Edits to a minibinder against a Nocardia deazaflavin-dependent nitroreductase family protein

Target sequence: MAQDPVRLRRRINKLNGLVKLLQKLGISFSEMHILTVPGRRTGELRTVPLSVLPIAGERYVFQAYGKSAWVANVRAASTVTLSRGRRSSVVRMVELPVAERRTLLRDHVAHGPARLDEWFVKTGLVAEATPAALAEAAERIAVFRIEPA

Starting binder: SKEEFEAIVAEILEKLPEDQKEIIREVAEAVYAGDKMEAFFLIQRLMDNPEAKDVLFEVAESLI

Predicted starting complex, target first:
């Protein structure tokens, strides 16, 4: 009932259109994924682009700014749909405990190739782009591991 | 192209509620500066708003 074929096809077409829009805005990179998750209050499907960061054989998504609605929606969902290009899969986004976030932020995000540390400073989530400051911010930056559903 | 980019931005600006227009202006500024990461995260923030999300999908629909 949750995924009839007509509704699924319309969602895929909308996702393709969103990707084309982002490409025409100059926002195109191969690691960009599209999250689809029910809104926790309405149940209506919400769609947002995510940057997925591979670390040590696992895949992670980091909260990029304060007061993030997609974070709240993910926390309320048991599974979500994650799309890349023409592929879609149902996955779990498992929120990490603070100690594990701290390790990832300190050891893999500080000076990391995704330059996510610079973005966290720009948005005020982290005071400066150092391992110690990133570790200190662990309580403020939700981190999710992508796992098979 | 630059012309296509500016037309898309103008259409989005026309349709967005006033309180969301500054975010798309910031997106355009980030794109002009070559800061793809900033532009990406600004779009992510914009799409957290249901009205803005609907505008983006409406504009996107006209492209396919």
């Amino acid at each position: 009932m949750a995924q009839d074929p007509v509704r699924l096809r319309r969602r895929i077409n909308k996702l393709n259109g969103l990707v084309k829009l982002l490409q025409k805005l100059g926002i195109s990179f191969s690691e960009m994924h599209i999250l689809t998750v029910p809104g926790r209050r309405t149940g209506e499907l919400r769609t947002v682009p995510l940057s997925v960061l591979p670390i040590a054989g696992e895949r992670y998504v980091f909260q990029a700014y304060g007061k993030s609605a997609w974070v709240a929606n993910v926390r309320a969902a048991s599974t979500v749909t994650l799309s890349r290009g023409r592929r879609s899969s149902v996955v779990r986004m498992v929120e990490l405990p603070v100690a594990e976030r701290r390790t990832l932020l300190r050891d893999h995000v500080a000076h990391g190739p995704a330059r996510l540390d610079e973005w966290f400073v720009k948005t005020g989530l982290v005071a400066e782009a150092t391992p110690a400051a990133l570790a200190e911010a662990a309580e403020r930056i939700a981190v999710f591991r992508i796992e098979p559903a | 192209s630059k012309e296509e980019f500016e037309a898309i931005v103008a259409e989005i600006l026309e349709k967005l509620p006033e309180d969301q227009k500054e975010i798309i202006r910031e997106v355009a500024e980030a794109v002009y500066a070559g800061d793809k990461m900033e532009a990406f995260f600004l779009i992510q923030r914009l799409m957290d708003n249901p009205e803005a999300k609907d505008v983006l999908f409406e504009v996107a629909e006209s492209l396919i």

Nothing here has been assayed: the structures and all effects on binding are computed predictions.

Trial 1. K53S greatly improves predicted affinity for the target. The lysine, on binder helix 4, only grazes target L45, R46 and T47, and the serine still brushes the last two. Farther along, binder L63 gains packing and a backbone hydrogen bond with target K20, while binder Q44 leaves target V48. Removing a positive charge near target R46 may help, though the local contacts hardly explain so large a gain. K53S is carried forward.

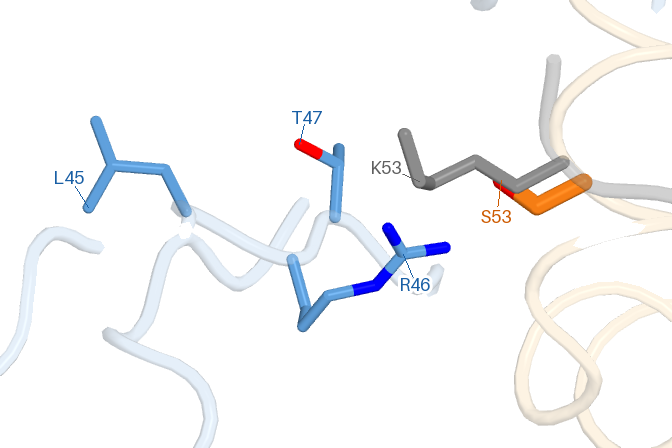
K53S beside target L45, R46 and T47, with the old side chain gray, the new one orange and target residues blue. Only one of the repeated predictions is pictured each time, with dashes for its possible hydrogen bonds; the text follows the consensus of the predictions, so the two can differ.

Trial 2. Under V31E+D35Y+A60E, predicted binding is far worse. In the parent, V31 on helix 2 skims target L25, D35 in a loop forms a salt bridge with target R115, and A60 on helix 4 sits against target G17 and L21. The variant has no reliable bound structure. Placing acids beside leucines and removing a salt bridge could each hurt, but the effects cannot be separated. The parent stays.

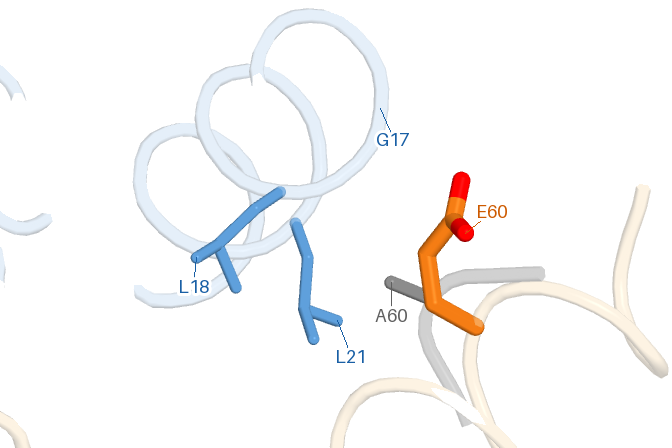
A60E with target G17, L18 and L21.

Trial 3. The binder bearing I24M is predicted to outperform the parent. This helix 2 isoleucine has no consistent contact with the target, whereas methionine just reaches target L25. Binder Q44 also gains a backbone hydrogen bond to target Y65. The longer, more flexible side chain may fill out the edge of a hydrophobic patch. I24M is kept.

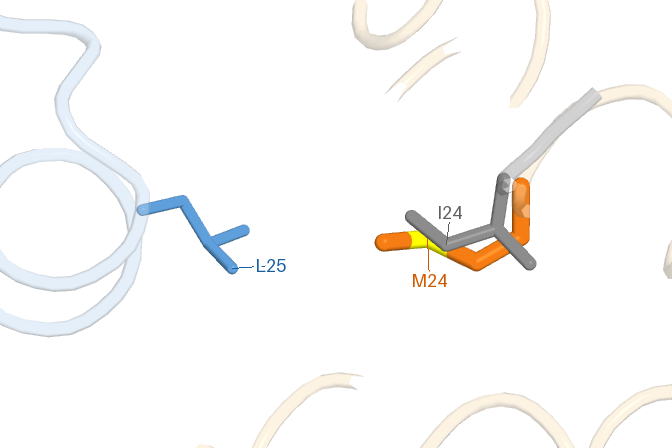
I24M with target L25.

Trial 4. Q44W sharply weakens predicted affinity. The glutamine, on helix 3, hydrogen-bonds to the backbone of target P49 and meets target Y65 through both packing and a backbone hydrogen bond. Tryptophan keeps only the Y65 packing, and the binder shifts, taking its F40 off target M32 and P49. The ring is probably too bulky for a site that suits a slim polar amide. The edit is dropped.

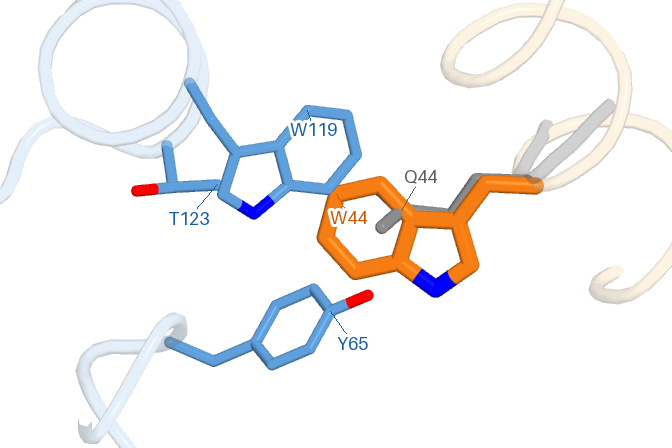
Q44W with target Y65, W119 and T123, the old binder laid onto the new pose.

Trial 5. With F57Q, modelled binding is essentially unaffected. On helix 4, the phenylalanine lies against target K14, L18 and T47, and glutamine trades that packing for a hydrogen bond to T47. The polar contact may roughly pay for the lost hydrophobic surface. The parent keeps F57.

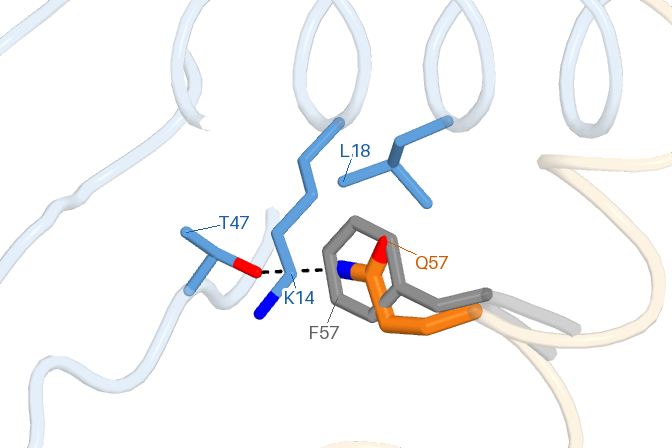
F57Q with target K14, L18 and T47.

Trial 6. The A39L binder falls far behind the parent in predicted binding. Both side chains rest on target I27 from helix 3, but with leucine, binder E4, I8 and E38 lose their packing against target K24, L25 and K122, respectively. Those scattered losses suggest that the extra bulk wedges the surfaces apart. A39 stays.

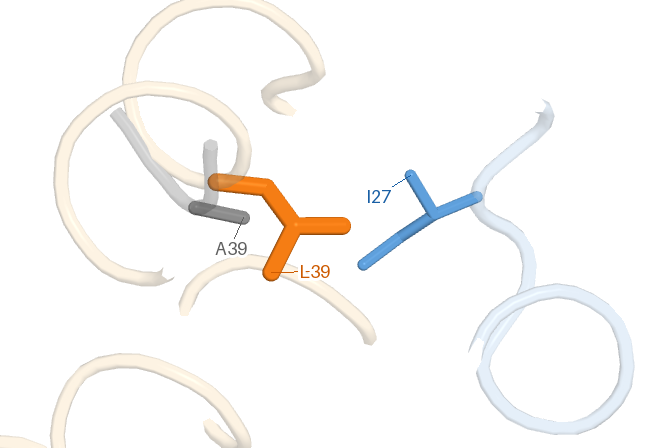
A39L with target I27.

Trial 7. V27H+F40G improves computed affinity. On helix 2, the valine has no lasting target contact, while histidine lies against target L25 and hydrogen-bonds to its backbone. Binder I12 now reaches that leucine too. On helix 3, the glycine gives up the phenylalanine's broad contact with target I27, F29, M32, P49, L50 and S51, and merely grazes I27 and M32. This trial alone cannot divide the credit. Both edits go forward.

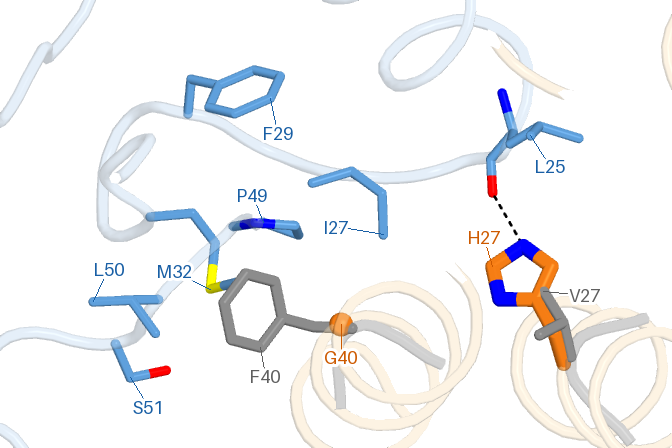
V27H+F40G with target L25, I27, F29, M32, P49, L50 and S51.

Trial 8. Under the reversion G40F, predicted binding is about the same. The restored ring again covers target I27, M32, P49, L50 and S51, yet brings no net benefit, which the contacts do not explain. Since either residue serves at binder position 40, the previous gain most likely comes from V27H. G40 remains.

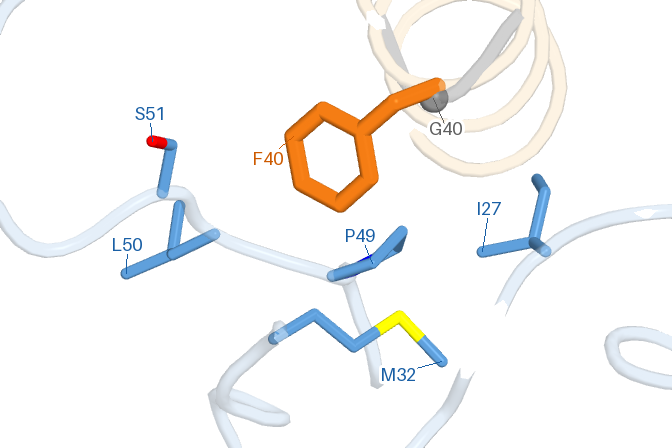
G40F with target I27, M32, P49, L50 and S51.

Trial 9. The binder bearing H27L+M37R is predicted to underperform the parent by a wide margin. The leucine loses the histidine's hydrogen bond and packing with target L25, and binder I8 and I12 leave that residue as well. On helix 3, M37 leans on target R115. Arginine adds a hydrogen bond to the backbone of target A114, but brings its positive charge close to R115. Both the lost anchor and the repulsion may contribute. Neither edit is kept.

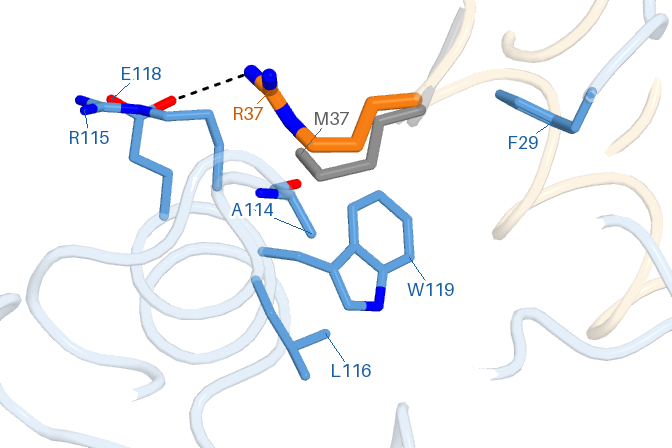
M37R with target F29, A114, R115, L116, E118 and W119.

Trial 10. G40S leaves predicted affinity about where it is. Glycine only brushes target I27 and M32, and serine settles against M32 with no other contacts changing. Glycine, serine and phenylalanine all fare alike, so this helix 3 position looks tolerant. The parent is unchanged.

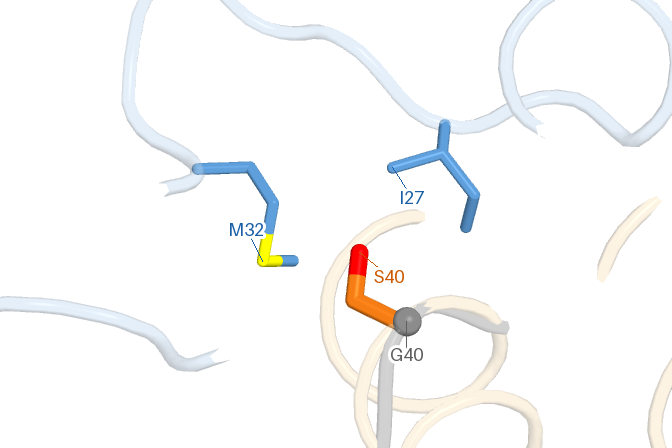
G40S with target I27 and M32.

Trial 11. Under D48M, computed binding is much worse. The aspartate, at the end of helix 3, hydrogen-bonds to target Y65 and to the backbone of target A69 and W70. Those two residues begin a helix, where exposed backbone NH groups generally welcome a carboxylate. Methionine still touches target Y65, S68 and W70 but makes none of these bonds, which probably accounts for the drop. D48 stays.

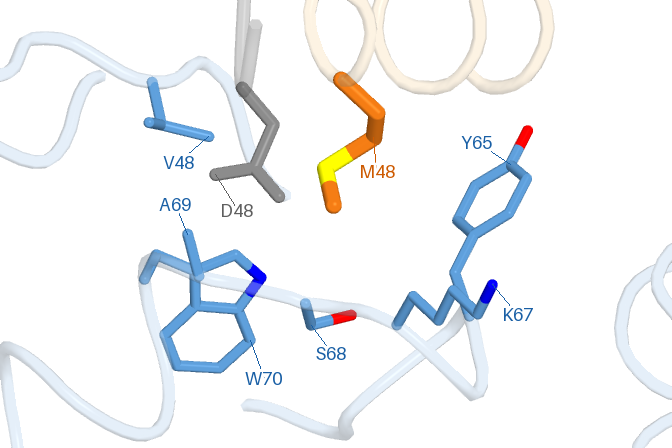
D48M with target V48, Y65, K67, S68, A69 and W70.

Trial 12. The E61A binder is predicted to perform like the parent. The helix 4 glutamate only just reaches target K14, and alanine has no regular partner, while neighbouring binder A60 regains target G17. So loose a pairing of charges apparently contributes little. The edit is not carried forward.

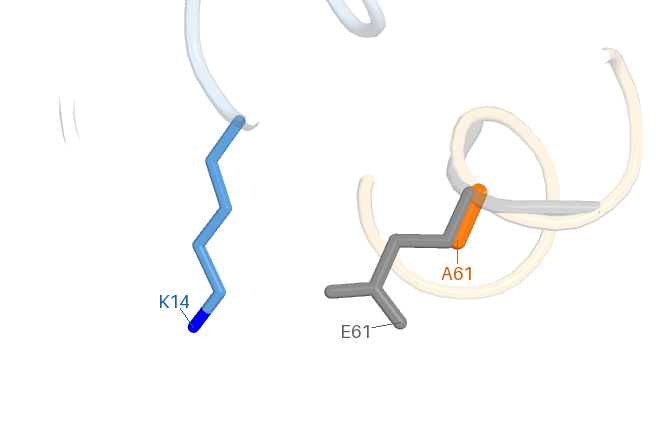
E61A with target K14.

Trial 13. I8E+R45F severely weakens predicted affinity. In the parent, I8 on helix 1 nestles against target K24 and L25, and R45 on helix 3 lies against target Y65. The variant cannot be placed on the target with confidence, so its contacts are unknown. A charge forced against target L25 is a plausible cause, but neither edit is tested alone. Both are dropped.

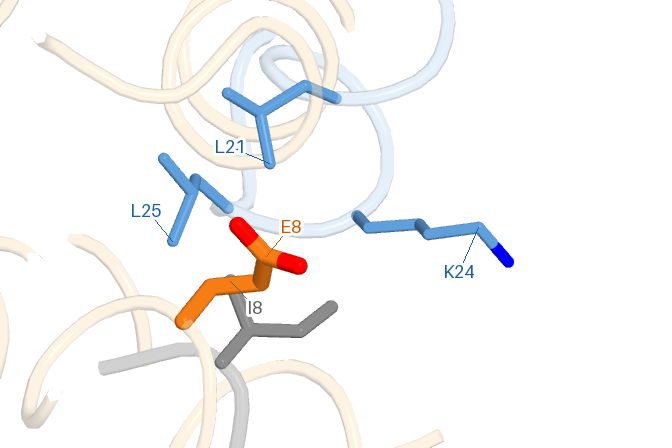
I8E with target L21, K24 and L25, the variant laid onto the parent's pose.

Trial 14. Under R45G+D54K+I64Q, predicted binding is better. Glycine gives up most of the arginine's contact with target Y65. Binder position 54, on helix 4, has no stable target contact either way, and the terminal glutamine loses the isoleucine's faint touch on target G17. Elsewhere, binder F41 gains a backbone hydrogen bond to target Y65, binder D48 loses its bond to that tyrosine, and binder Q44 shifts its packing from Y65 to target L50. Helix 3 may be seating more comfortably, though no single edit can take the credit. All three are kept.

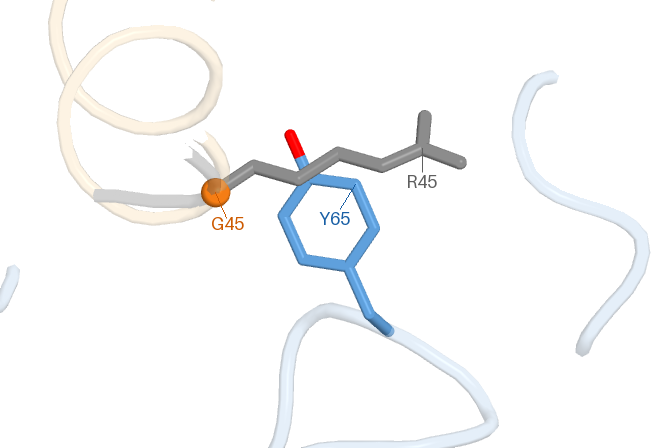
R45G with target Y65.

Trial 15. The binder bearing N49D+A60I trails the parent in modelled binding. Binder loop position 49 only skims target R46, as either residue. Isoleucine adds target L18 to the alanine's contacts with G17 and L21, but binder I43 comes off target P49 and binder F57 comes off target T47. The branched side chain may prop helix 4 away, although N49D could share the blame. The parent stays.

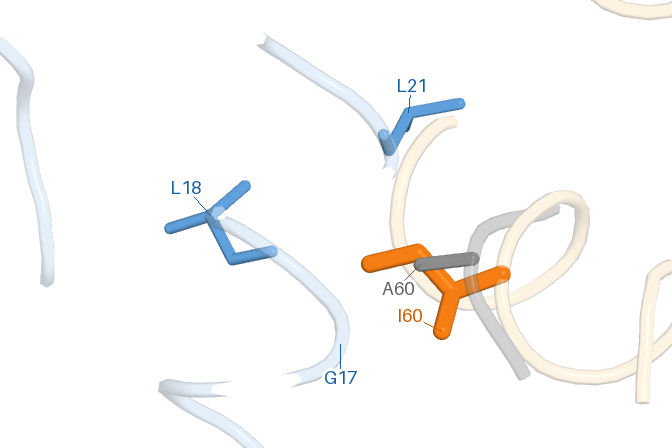
A60I with target G17, L18 and L21.

Trial 16. H27L on its own weakens predicted affinity. Leucine cannot replace the histidine's hydrogen bond to the backbone of target L25 and only grazes target I27. Binder I12 also loses target L25, and a new salt bridge from binder E26 to target K122 evidently does not compensate. With valine also looking poorer here, the hydrogen bond is the likely advantage. H27 is retained.

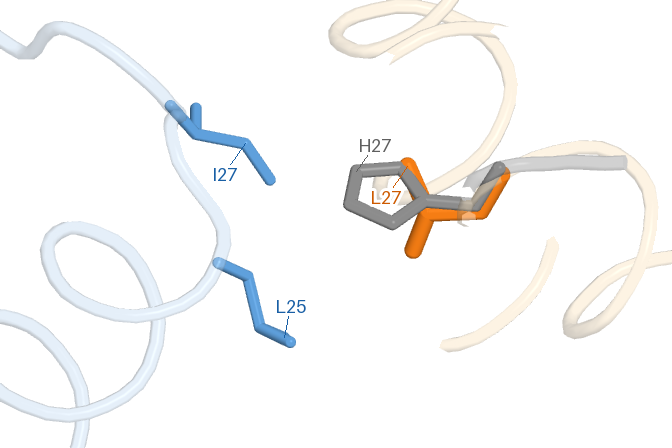
H27L with target L25 and I27.

Trial 17. With L42Y+D48L, binding is expected to be far worse. In the parent's helix 3, L42 rests on target W119 and D48 bonds to the backbone of target A69 and W70. No dependable complex emerges for the variant. Losing the carboxylate fits the D48M result, while the tyrosine's own effect is unknown. Both edits are dropped.

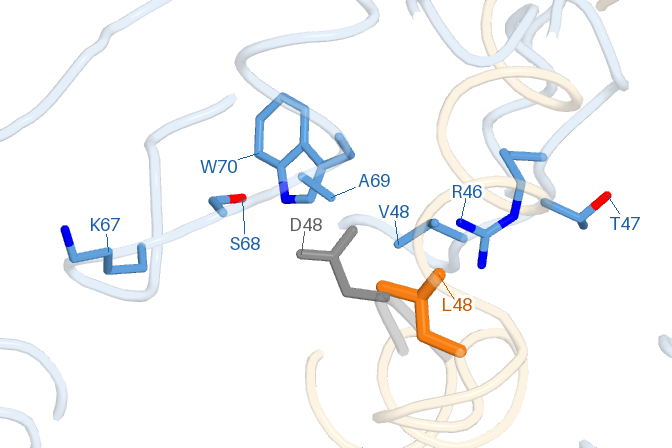
D48L with target R46, T47, V48, K67, S68, A69 and W70, the variant laid onto the parent's pose.

Trial 18. The binder bearing H27M+M37E+D48Y is predicted to do much worse than the parent. The edits remove the side chains that bond to the target backbone at L25 and at A69 and W70, and put an acid where M37 lies against target R115 and W119. The variant's position on the target is uncertain. Losing both polar anchors seems explanation enough, but no edit is isolated. The parent stands.

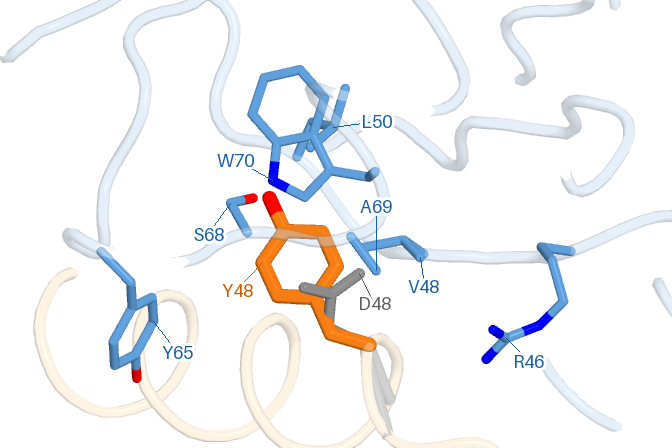
D48Y with target R46, V48, L50, Y65, S68, A69 and W70, the variant laid onto the parent's pose.

The best design overall comes from trial 14. It carries I24M+V27H+F40G+R45G+K53S+D54K+I64Q, has a confidently modelled interface and is predicted to bind far better than the starting binder.

Final binder: SKEEFEAIVAEILEKLPEDQKEIMREHAEAVYAGDKMEAGFLIQGLMDNPEASKVLFEVAESLQ

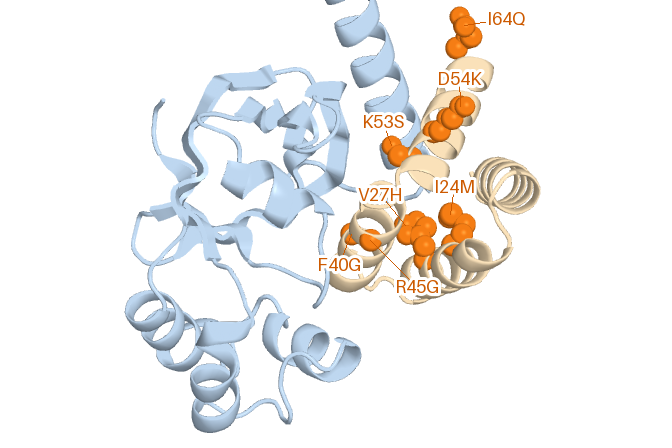
The final complex, with the target pale blue, the binder pale orange and side chains that differ from the start as orange spheres.

For this target, the predictions favor polar side chains that hydrogen-bond to its backbone: binder D48 to target A69 and W70, binder Q44 to target P49, and binder H27 to target L25. A hydrophobic replacement at any one of these lowers predicted affinity, most sharply at 44 and 48.

Hydrophobic packing surrounds those anchors in the model, though most of it is not tested residue by residue. Binder F5, I8 and I12 cover target L25, binder M37, F41 and L42 gather around target W119, and binder M47, L56, F57 and A60 line the target helix carrying L18 and L21. Binder acids E4, D35 and E38 pair with target K24, R115 and K122, respectively.

The predictions also favor small residues at several binder positions: serine over lysine at 53, alanine at 39 and, less certainly, alanine at 60. Positions 40, 57 and 61 tolerate the alternatives tried. What the predictions disfavor is extra bulk at 39 or 44, trading a bond to the target backbone for nonpolar contact and, judging only from combined edits, placing acids against the target's leucines or a positive charge beside its R115.